The target, a PTS EIIB type-2 domain-containing protein: MRVLVSCANGSGTSLMMMRTAQKALEGLGFEITNIHHCSISEGKNTARNYDVVYTPTTFTDMFKDAAARGVEVIGIKNPMSAKEIAEATEKSSLPERFLNK

The starting design, a 66-residue minibinder: SAAVERLYRMMLDFTRWVARHYGRELVREFERRLRELHRQGDLAAMRALFDRQFDRVEAIQEADEN

The site centered on a target helix carrying S11, G12, L15, M16, R19, T20 and K23, together with the target's stretch from N78 to K83. Binder helices 1 and 3 covered the target's hydrophobic L15, M16 and M80, and helix 3 also met its basic side chains. All structures and effects on binding were computed, not measured. Each round modified the template, meaning the best design so far.

## Round 1: M10->Q

Binder M10, in helix 1, lay against target S11, L15 and H37. With M10->Q, predicted affinity stayed put, and the template stood. Glutamine still reached target S11 and L15, suggesting that the lost H37 contact mattered little.

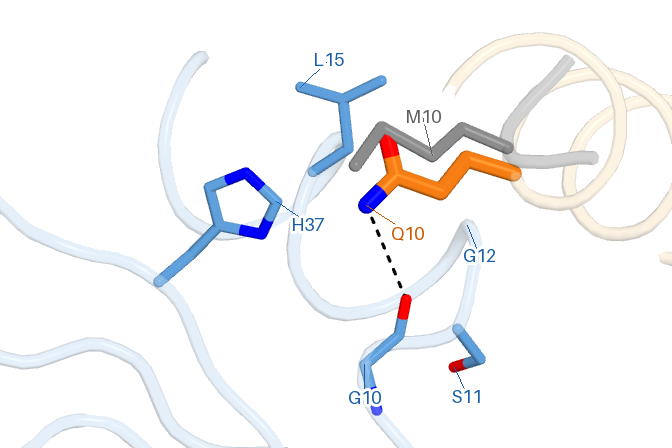
M10->Q near target S11, L15 and H37, with the old side chain gray, the new one orange and target residues blue. Dashes in these pictures mark polar contacts in a single prediction; the discussion ignores those that don't recur across predictions.

## Round 2: F54->Y + Q61->L

In helix 3, binder F54 rested on target M16, R19 and M80, while binder Q61 hydrogen-bonded to target N78 and touched M80 and S81. The pair hurt modelled binding and was dropped. The variant could not be placed reliably, so neither substitution could be singled out.

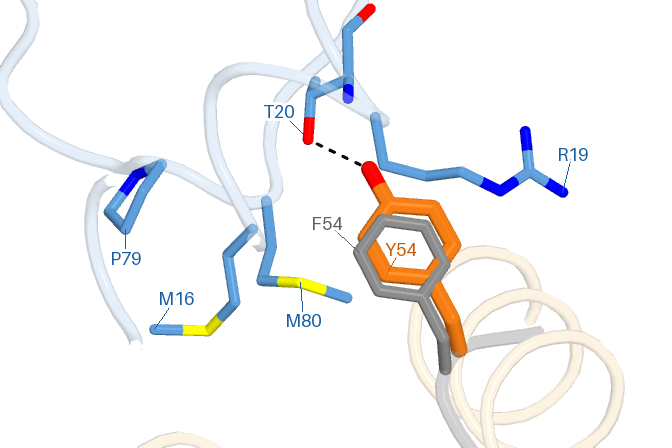
F54->Y among target M16, R19, T20 and M80.

## Round 3: F54->H

Here binder F54 alone was changed, at its seat on target M16, R19 and M80. The predicted effect was strongly favorable, and the variant became the template. Histidine kept those contacts, reached target T20, and hydrogen-bonded to both T20 and the M16 backbone. Binder D55 also gained a salt bridge to target K23. The smaller ring probably satisfied polar groups that phenylalanine could not, without giving up packing.

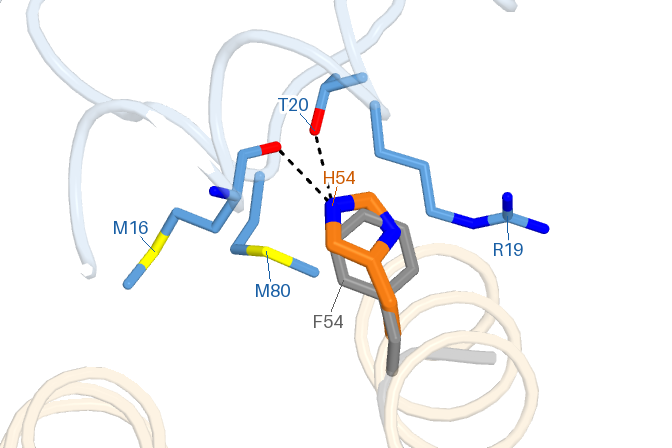
F54->H among target M16, R19, T20 and M80.

## Round 4: D55->W

Binder D55, in helix 3, now formed salt bridges with target R19 and K23. Tryptophan there was predicted to compromise binding severely and was not kept. No dependable pose emerged, though trading an acid for a bulky ring between two positive charges plausibly cost both attraction and fit.

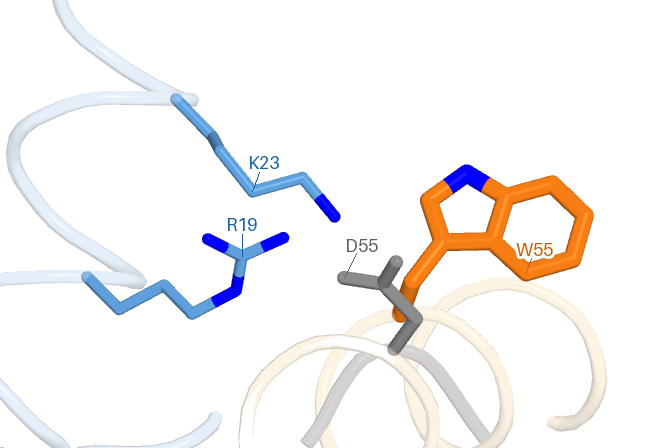
D55->W, laid onto the earlier design's pose, beside target R19 and K23.

## Round 5: E65->T

Near the end of helix 3, binder E65 hydrogen-bonded to target S81 and leaned on K83. The E65->T variant was predicted to bind far less tightly than the template and was dropped. Threonine made no lasting contact, probably being too short, and a new hydrogen bond from binder Q61 to the target's M80 backbone did not compensate.

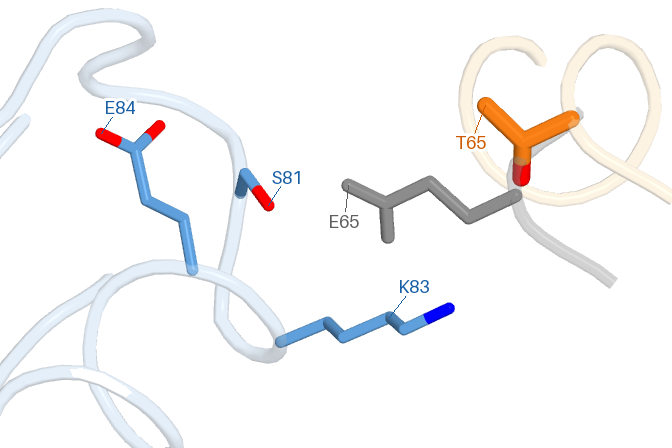
E65->T near target S81, K83 and E84.

## Round 6: L7->Y + D51->E

Binder L7, in helix 1, only grazed target L15, while binder D51, in helix 3, lay against target R19 in a salt bridge. With both substitutions, predicted affinity increased, and they were carried forward. Tyrosine settled onto target L15, and glutamate preserved the bridge. Binder D13 gained packing against target G12, while binder M10 left target H37. Better coverage of the leucine was a plausible cause, though this round did not isolate it.

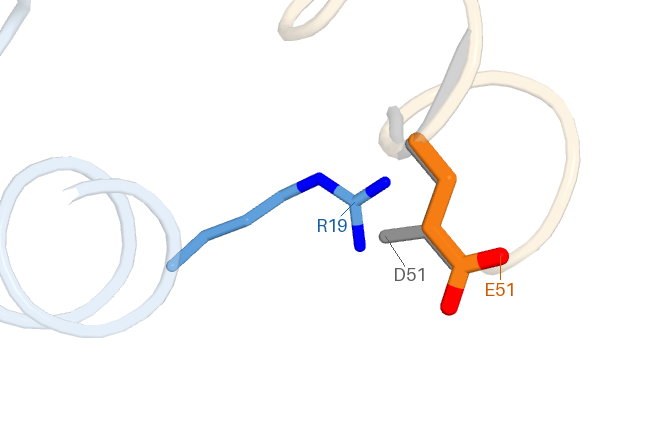
D51->E beside target R19.

## Round 7: M11->L + E58->M

Binder M11, in helix 1, brushed target L15, and binder E58, in helix 3, made a salt bridge with target K23. Together the substitutions helped modelled binding and entered the template. Leucine remained peripheral, whereas methionine spread across target T20, K23 and M80. That broader packing may have outweighed the loss of both salt bridges to target K23, from binder positions 55 and 58, and of binder M10's contact with target G12.

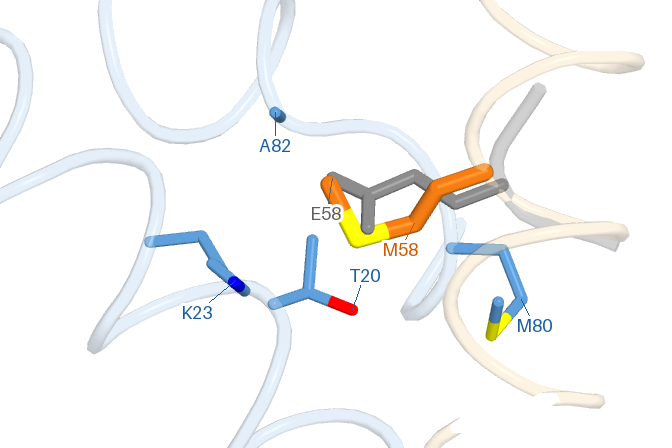
E58->M among target T20, K23, M80 and A82.

## Round 8: Y7->F + Y22->S

In helix 1, binder Y7 covered target L15, and binder Y22 hydrogen-bonded to target N78. The computed effect was unfavorable, so the template stood. Phenylalanine still covered the leucine, but serine lost hold of the target, and contacts around target M80 and S81 shifted. The missing hydrogen bond seemed the likelier cause.

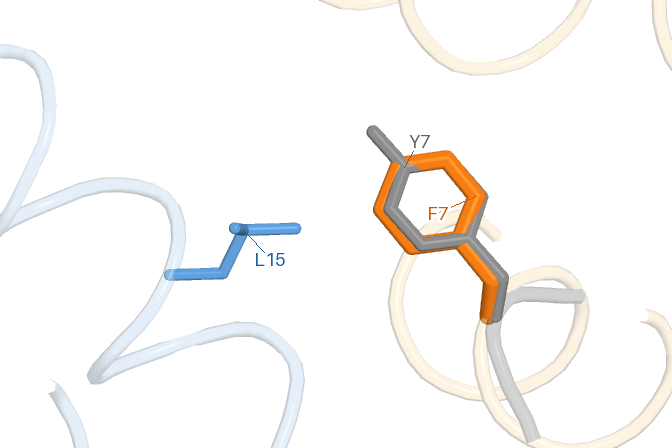
Y7->F beside target L15.

## Round 9: E51->D

Binder E51 was paired with target R19. Returning it to aspartate left predicted binding essentially untouched, and the template kept glutamate. Either acid made the bridge, which pointed to L7->Y as the source of the gain in round 6.

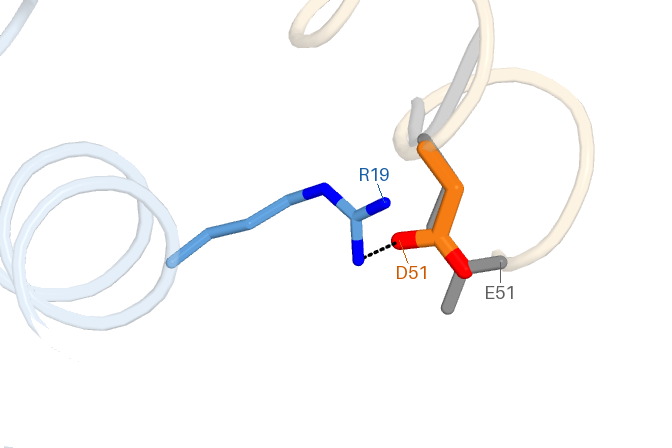
E51->D beside target R19.

## Round 10: Y7->F

Binder Y7, lying on target L15, was now changed alone. The variant was predicted to bind about as tightly as the template, which kept tyrosine. Phenylalanine made the same contact, so the hydroxyl looked dispensable, implicating Y22->S in round 8.

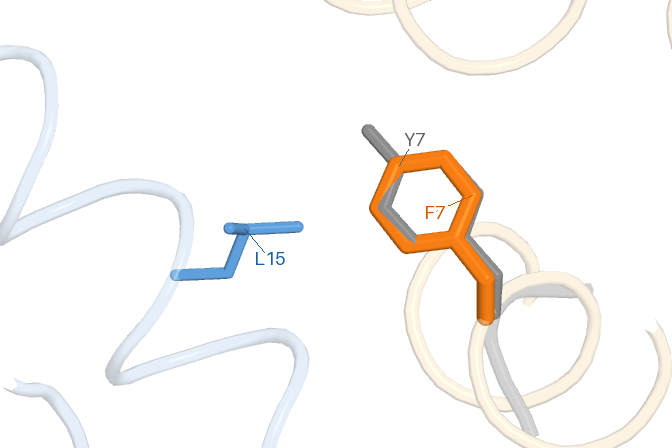
Y7->F next to target L15.

## Round 11: D13->H

Binder D13, in helix 1, hydrogen-bonded to target S11 and sat against G12. With histidine, expected affinity held level, and the template was unchanged. The ring kept target G12 and touched and hydrogen-bonded to T13, apparently exchanging one polar partner for a comparable one.

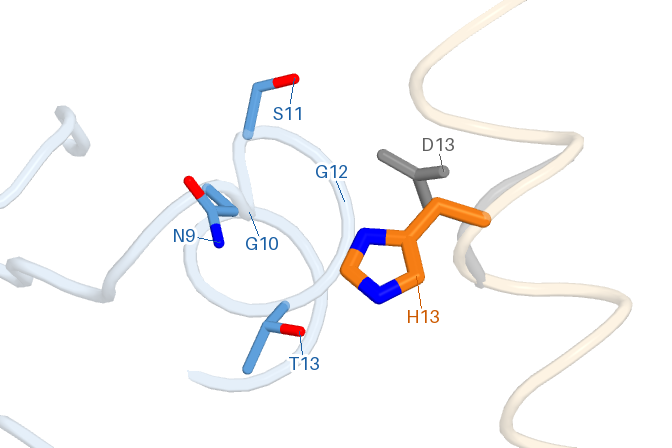
D13->H near target S11, G12 and T13.

## Round 12: F14->N + D55->E

Binder F14, in helix 1, pressed on target M16, and binder D55 bridged to target R19. The pair hurt predicted binding and was discarded. Asparagine touched target G12 and M16, while glutamate switched to target K23. Binder Y7, H54 and M58 lost packing on target L15, T20 and M80 respectively, although binder Y22 and Q61 picked up that methionine. Either the missing ring or the redirected bridge could have loosened the fit.

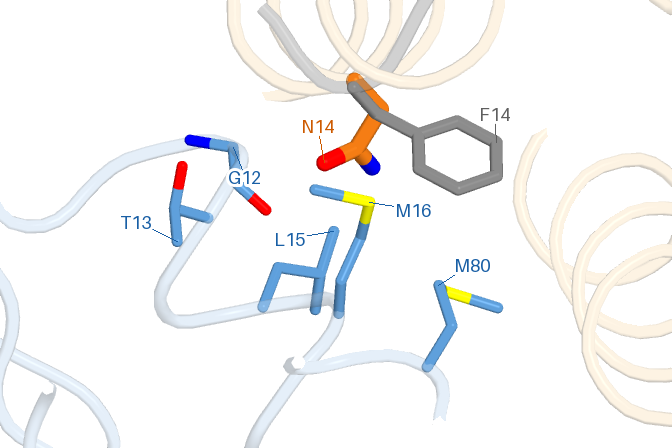
F14->N near target G12, L15, M16 and M80.

## Round 13: W17->Y

Binder W17, in helix 1, spanned target M16, P79 and M80. The predicted effect of tyrosine was roughly nil, and tryptophan stayed. The smaller ring held target M16 and P79, while binder Y22 took up target M80, perhaps making up the difference.

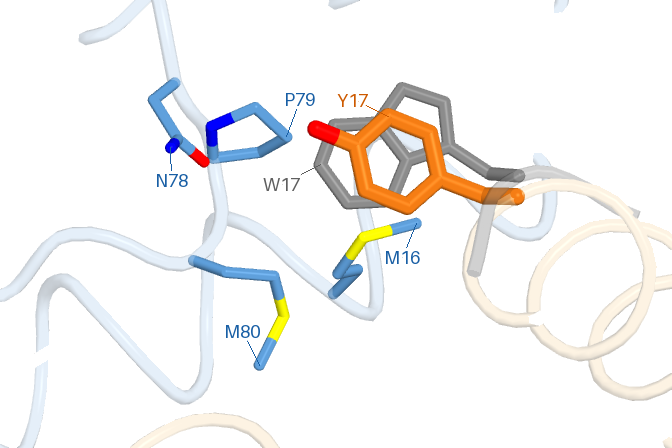
W17->Y among target M16, N78, P79 and M80.

## Round 14: E65->Y

Binder E65 still engaged target S81 and K83. Tyrosine in its place was expected to compromise binding badly and was rejected. It found no stable partner, and binder M58 slipped off target M80. Since both a small and a large replacement had lost contact, the position probably needed a flexible polar side chain with sufficient reach.

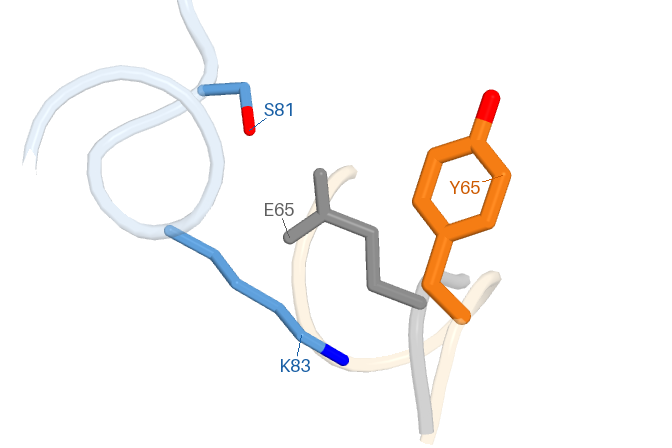
E65->Y near target S81 and K83.

## Round 15: M10->Y + F50->H

Binder M10 touched target S11, and binder F50, in helix 3, lay across target L15 and R19. The variant was predicted to bind much less tightly than the template and was dropped. Tyrosine added target L15 and H37, but histidine lost target R19, and binder D55 swung from that arginine to target K23. Disturbed packing around the arginine may have been responsible, though crowding by tyrosine could not be excluded.

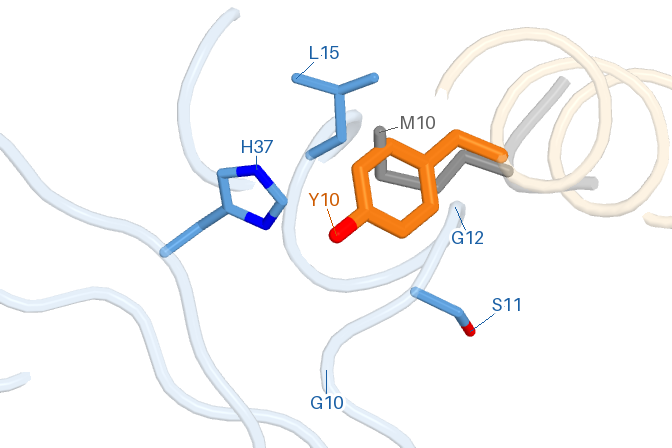
M10->Y near target S11, L15 and H37.

## Round 16: E51->R + E65->Q

Binder E51 bridged to target R19, and binder E65 met target S81 and K83. With both acids replaced, predicted affinity decreased, and the template stood. Arginine put a like charge against target R19, while glutamine preserved the old contacts without the charge. Binder D13 lost its hydrogen bond to target S11, and binder D55 gained a bridge to target K23. A poorer charge match to this basic surface was a reasonable explanation.

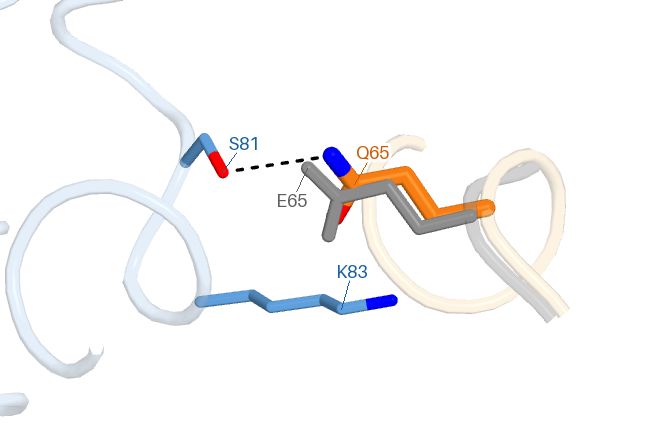
E65->Q near target S81 and K83.

## Round 17: M10->L + E51->R

In the template, binder M10 touched target S11, and binder E51 paired with target R19. These substitutions together neither helped nor hurt modelled binding and were not adopted. Leucine reached target S11, G12, L15 and H37, while arginine again sat against target R19. Either the extra packing offset the repulsion, or position 51 was tolerant and E65->Q accounted for much of the loss in round 16.

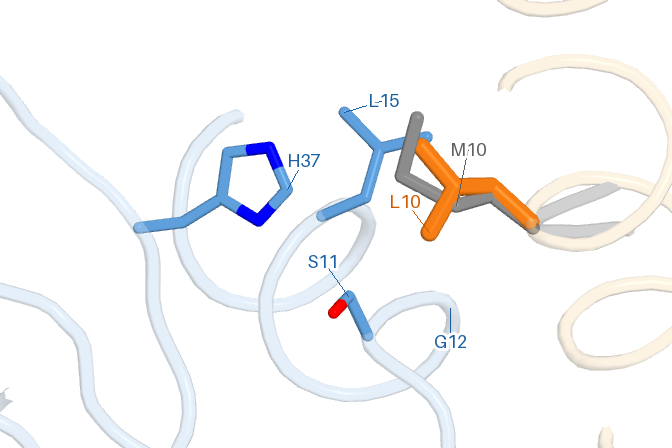
M10->L among target S11, G12, L15 and H37.

## The best design

The round 7 template, carrying L7->Y + M11->L + D51->E + F54->H + E58->M, ranked best. Its interface was confidently modelled, and its predicted binding was far better than that of the starting design.

Its sequence: SAAVERYYRMLLDFTRWVARHYGRELVREFERRLRELHRQGDLAAMRALFERQHDRVMAIQEADEN

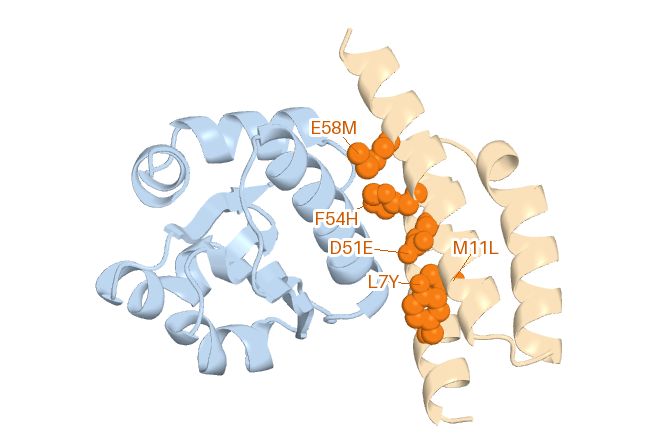
The whole final complex, with the target pale blue, the binder pale orange and side chains that differ from the start as orange spheres.

## What the target wanted

At the center, the predictions favored histidine at binder position 54, packing on target M16, R19 and M80 while hydrogen-bonding to T20 and the M16 backbone. Around it they favored hydrophobic cover: tyrosine or phenylalanine at binder position 7 over target L15 and, on the evidence of paired substitutions only, binder F14, F50 and M58. At the rim they favored binder Y22 for target N78, binder D55 for target R19, and binder E65 for target S81 and K83.

The binder tolerated glutamine at 10, histidine at 13, tyrosine at 17 and either acid at 51. The clearest things to avoid, by these predictions, were tryptophan at 55 and threonine or tyrosine at 65. Less directly, they argued against shortening binder Y22 or putting polar side chains in place of binder F14 and F50.